# Side-chain substitutions in a minibinder against UPF0291 protein IV66_GL000251

The surface that the binder covered on UPF0291 protein IV66_GL000251, from Lactobacillales, was largely helical. Aromatic and aliphatic side chains ran along its middle, charged residues flanked them, and a short strand offered its backbone for pairing. All structures and changes in binding described here came from computation, not experiment.

Target sequence: MDNGIPQNLIDRINELANKKKKTGLTEREQEEQKRLRSTYLSMFRESFRSQLEMTQVYDKKGKEVTPDKVKNIQRKRGLRDD

Starting binder, 88 residues: SDEELEKKVVNFAVKKLKELGVKTIEEVIESLTDIVIDVVKKFETLTIKEFKRYTKEVVKTLYGVVYAQNGGDPDKKVIFNGNWFNDN

The binder laid its second and third helices against target Y40, L41, F44, F48 and L52. The loop between these helices reached target K20, K21 and R37, while a binder strand paired with target Q56 and Y58. Each mutant was made from, and compared with, the best design at that point, called the parent.

## E50P

With E50P, the predicted association of the binder with the target deteriorated sharply. E50, in the binder's third helix, had formed a salt bridge with target K21. Proline has neither a charge nor a backbone amide hydrogen, so it may have distorted the helix besides removing the ion pair. The mutant could not be placed reliably on the target, leaving the cause uncertain, and the parent was kept.

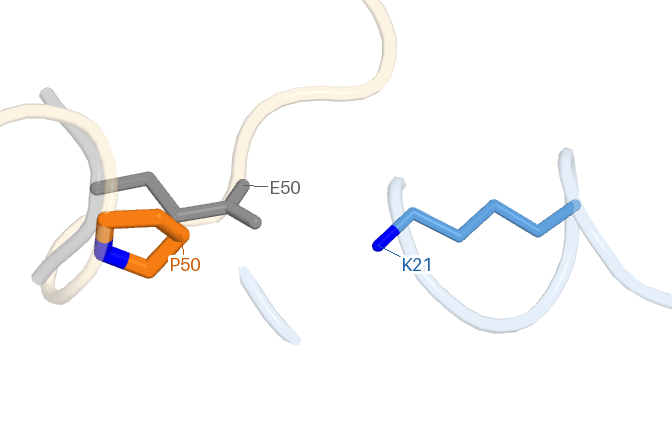
E50P beside target K21, with the old side chain in gray, the new one in orange and the target residue in blue. In every panel, a dashed line is a polar contact in that particular model; the text counts only contacts that most of the models share.

## I29F and W84F

The I29F/W84F mutant was expected to bind more tightly than its parent. In the binder's second helix, I29 had only grazed the target, whereas F29 rested against target R49, L52, E53, P67, K69 and V70, apparently filling space that isoleucine had left open. Binder F84 kept the tryptophan's contacts with target F44, F48 and Q51 and added N3 and S47.

Elsewhere, binder E26 gained contacts with target P67 and D68, while binder Y63 and K76 lost their packing. Neither substitution was tested alone, so the credit belonged to the pair, and both were carried forward.

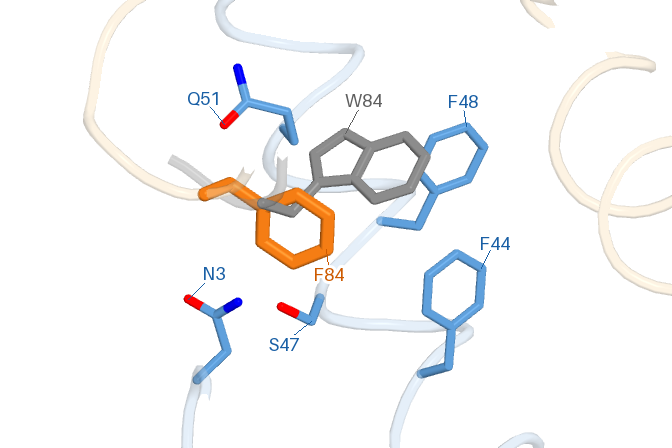
W84F with target N3, F44, S47, F48 and Q51.

## E30F and F51K

With E30F and F51K introduced, the computed affinity fell steeply. Binder E30 had formed salt bridges with target R49 and K69, but phenylalanine merely leaned on K69. Binder F51 had nestled against target Y40 and F44, while lysine scarcely reached Y40. The salt bridge from binder E44 to target K20 also disappeared. Lost ion pairs, a charge placed beside an aromatic patch, or both could have caused the decline, and the mutant was discarded.

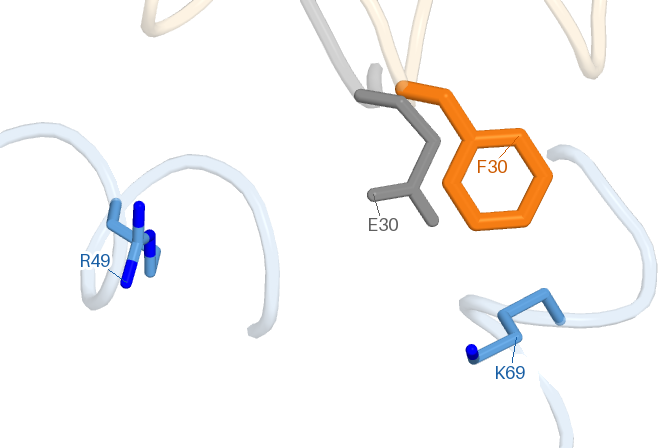
E30F with target R49 and K69.

## L32Y and F80S

With L32Y and F80S installed, the design was predicted to be a far inferior binder. Tyrosine at binder position 32 still met target L52. On the binder strand, however, serine made only glancing contact where F80 had covered target Q51 and T55. Binder V59 also lost target L52, and binder N81 lost a backbone hydrogen bond to target Q51. Crowding by the tyrosine and a gap left by the serine were both plausible causes. Neither substitution was retained.

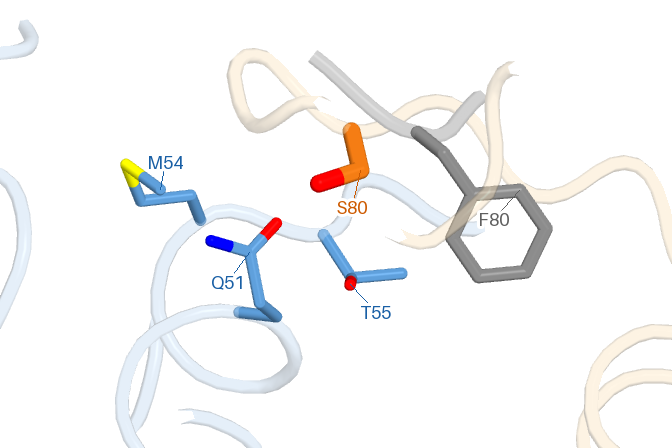
F80S with target Q51, M54 and T55.

## V78Q

After V78Q, the binder was expected to bind much as before. V78, on the binder strand, had lain against target T55 and V57, and the polar glutamine found no lasting partner. Binder I79 lost its backbone pairing with target Q56 as well. New packing of binder F80 on target V57 and binder K52 on target M1 may have compensated. The parent kept its valine.

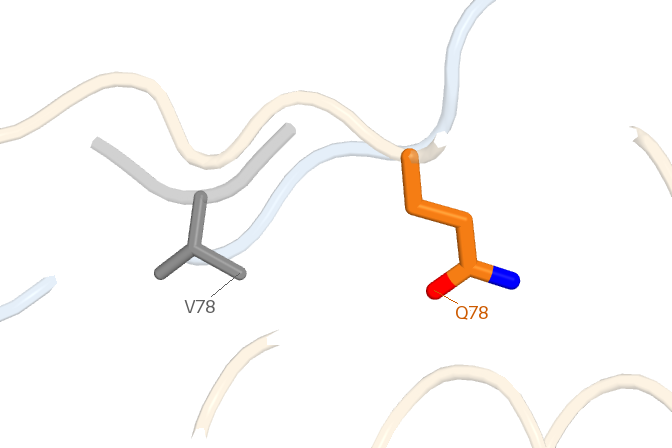
V78Q, with the old binder laid onto the new pose and no target residue near enough to draw.

## V40F

The predicted effect of V40F was stronger binding. V40, in the binder's second helix, had touched target L41 and made a backbone hydrogen bond to target R37. Phenylalanine preserved both interactions and added packing against target R37 and Y40. An aromatic ring suits both the flat guanidinium group of arginine and the ring of tyrosine, and the added contact probably explained the gain. This mutant became the parent.

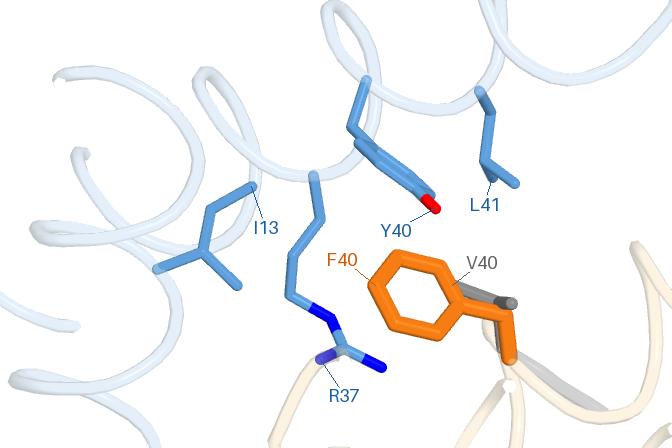
V40F with target I13, R37, Y40 and L41.

## I48N

With I48N, the modelled association seemed to hold. Early in the binder's third helix, I48 had sat among target I10, I13 and Y40. Asparagine retained the contact with I10 and the backbone hydrogen bond to target N14, and it formed hydrogen bonds to target D2 and Y40. Polar interactions apparently made up for the lost nonpolar ones, but without a net gain the substitution was dropped.

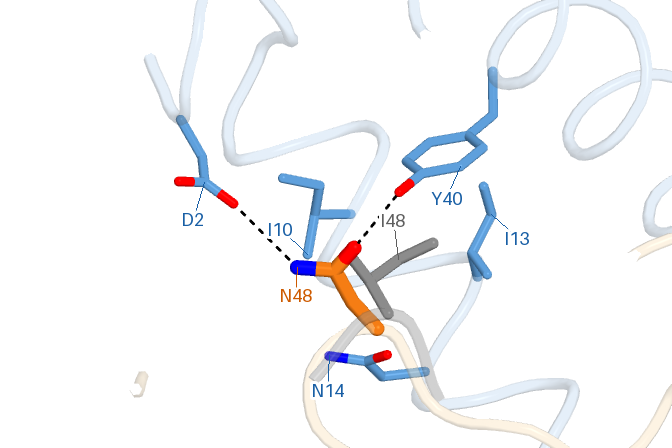
I48N with target D2, I10, I13, N14 and Y40.

## F80Y and G82S

The F80Y/G82S mutant was expected to bind about as tightly as the parent. Binder Y80 stayed against target T55 but left Q51. In the following binder loop, G82 had only brushed target Q51, and serine made no persistent contact. The result was consistent with a ring being useful at position 80, although neither substitution there was examined alone. The parent stood.

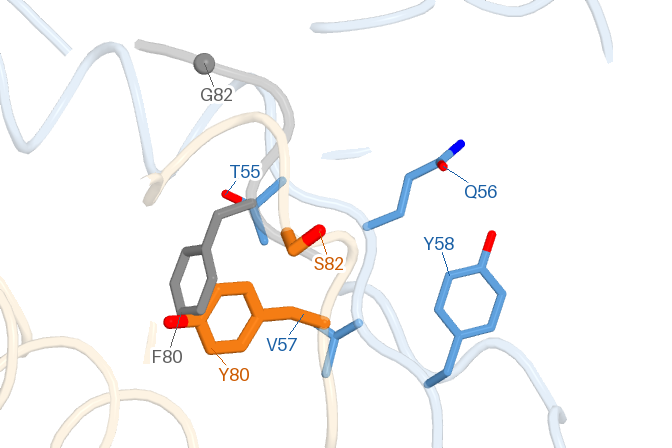
F80Y and G82S with target T55, Q56, V57 and Y58, the old binder laid onto the new pose.

## K76V

With K76V introduced, the predicted affinity rose. K76, in the loop leading into the binder strand, had no stable target contact in the parent, whereas valine packed against target V57. A compact nonpolar group suits that neighbour, and β-branching may also have favored an extended backbone. Binder D75 lost its packing on target K60, seemingly at little cost. K76V was carried forward.

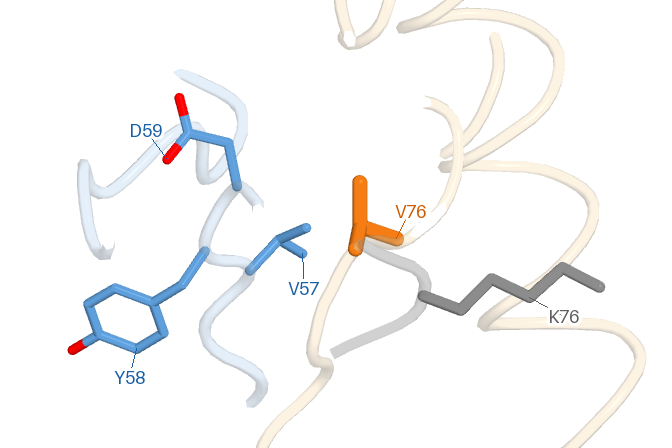
K76V with target V57, Y58 and D59.

## I25M and E26Y

With I25M and E26Y installed, the design was computed to be a roughly equivalent binder. In the binder's second helix, methionine met target P67 as isoleucine had. Y26 gave up the glutamate's hydrogen bonds to the backbone of target D68 and K69, and binder F29 lost some packing. However, the tyrosine lay against target P67 and K69 and removed a like charge near D68, which may have balanced the losses. The parent was unchanged.

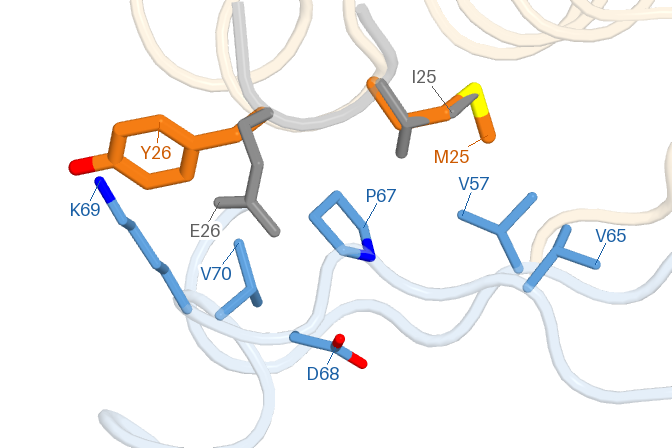
E26Y and I25M with target V57, V65, P67, D68, K69 and V70.

## V36A and E44P

After V36A and E44P, predicted binding remained about where it had been. Alanine in the binder's second helix still reached target F44 and F48. Proline in the following loop lost the salt bridge to target K20 and the packing on R37, but kept touching K20 and retained a backbone hydrogen bond to target Q33. New backbone hydrogen bonds, from binder L46 to target R37 and binder N81 to target Q51, perhaps offset the loss. Neither substitution was adopted.

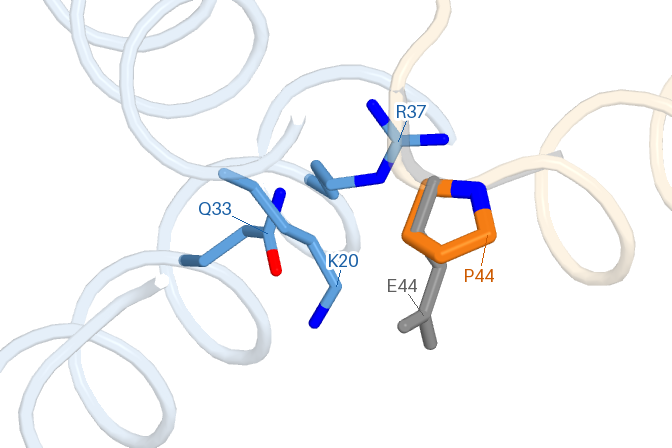
E44P with target K20, Q33 and R37.

## F43Y and N81Y

The expected effect of F43Y and N81Y was binding neither appreciably stronger nor weaker. Binder loop residue 43 lost its backbone hydrogen bond to target R37. Just beyond the binder strand, Y81 exchanged a hydrogen bond to target Q56 for packing, and its backbone bonded to target Q51 and M54. Either both changes mattered little or they cancelled, and the parent was retained.

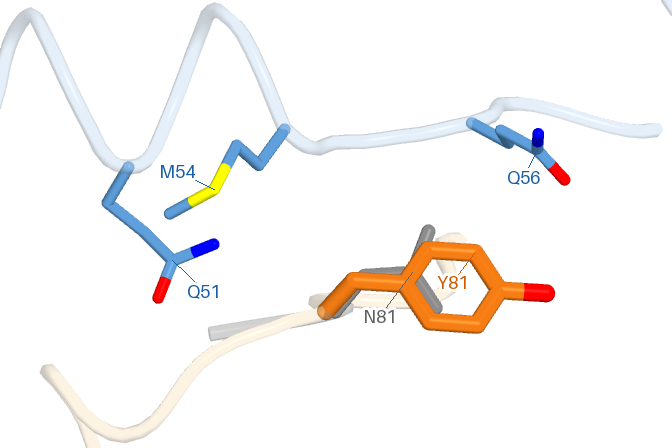
N81Y with target Q51, M54 and Q56.

## E44P

With E44P alone, the computed association appeared undiminished. The salt bridge to target K20 again vanished, and the same backbone hydrogen bonds appeared at binder L46 and N81. The similar outcomes with and without V36A suggested that the alanine had made little difference. Proline was tolerated here, unlike at binder position 50, plausibly because a loop accommodates it more easily than a helix. The parent kept E44.

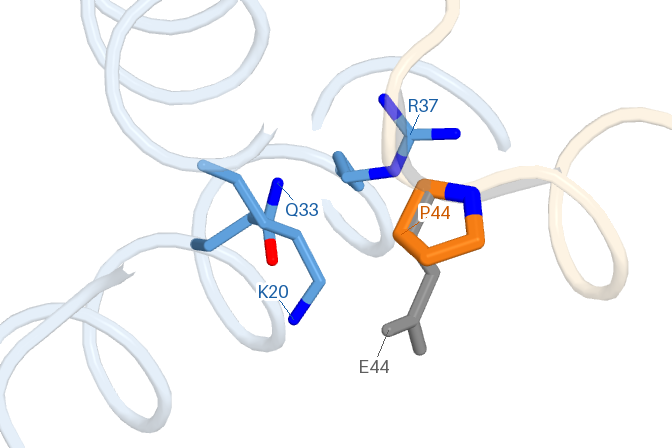
The single substitution E44P with target K20, Q33 and R37.

## F51L and I79N

The F51L/I79N mutant was predicted to bind about as tightly as the parent. Binder L51 lost target Y40 but maintained nonpolar contact with F44, which lysine at that position had not. Binder N79 traded packing on target Y58 for a hydrogen bond to Q56. Its backbone pairing with Q56 survived, which probably made the side chain replaceable. The pair was not carried forward.

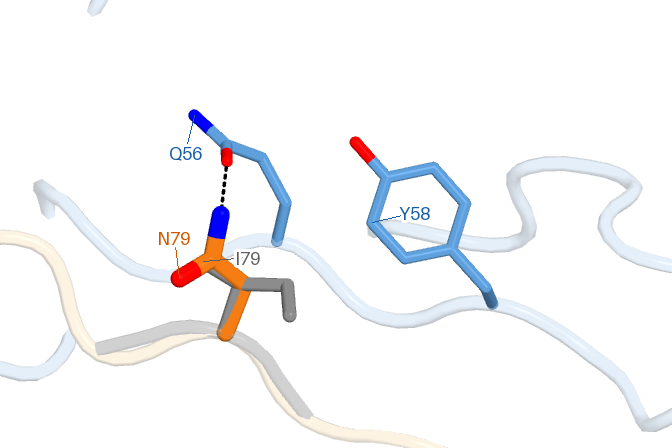
I79N with target Q56 and Y58.

## N86E

With N86E introduced, the modelled affinity held steady. Neither asparagine nor glutamate at this position near the binder's C terminus engaged the target consistently, so the added charge presumably faced solvent. The parent remained in place.

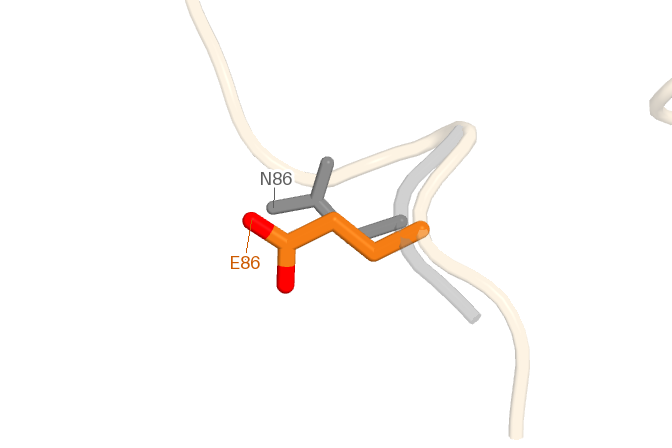
N86E, with no target residue close enough to be drawn.

## E26D and N81P

With E26D and N81P installed, the mutant was expected to be a comparable binder. Aspartate at binder position 26 preserved the hydrogen bonds to the backbone of target D68 and K69, along with the like charge near D68. Binder P81 lost hydrogen bonds to target M54 and Q56 but stayed against M54, suggesting that those bonds contributed little. Neither substitution was kept.

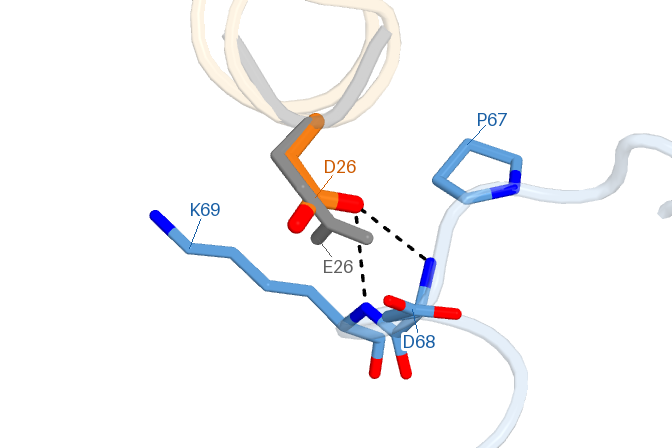
E26D with target P67, D68 and K69.

## The resulting design and the target's preferences

The best design carried I29F, V40F, K76V and W84F. Its interface was modelled with confidence, and it was predicted to bind far better than the starting binder.

Final sequence: SDEELEKKVVNFAVKKLKELGVKTIEEVFESLTDIVIDVFKKFETLTIKEFKRYTKEVVKTLYGVVYAQNGGDPDVKVIFNGNFFNDN

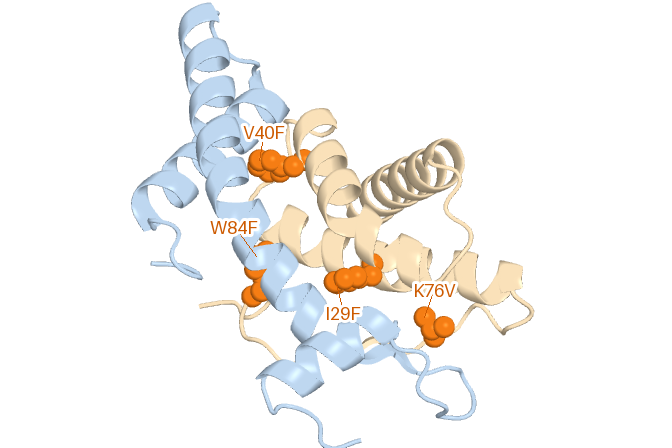
The whole final complex, with the target in pale blue, the binder in pale orange and the side chains that differ from the start as orange spheres.

The predictions favored a broad nonpolar face against target Y40, L41, F44, F48 and L52, supplied by binder positions 29, 32, 36, 37, 40, 51, 59 and 84. Phenylalanine was preferred at position 40 and, as a pair, at 29 and 84, while leucine could serve at 51. Along the target strand, they favored valine at binder position 76 against target V57, next to the backbone pairing made by binder K77 and I79. Around the rim, binder E30, D34, E50 and K52 complemented target K69, R45, K21 and D2, respectively. Binder positions 26, 44, 48, 78, 79, 81 and 86 accepted quite different side chains with little predicted effect.

The clearest feature to avoid was proline at helical position 50. Paired substitutions also argued, less specifically, against losing the acid at 30 while placing a charge at 51, and against enlarging 32 while removing the ring at 80. Overall, the predictions favored extending hydrophobic contact where the fit was loose, while preserving the binder's helices and its existing nonpolar core.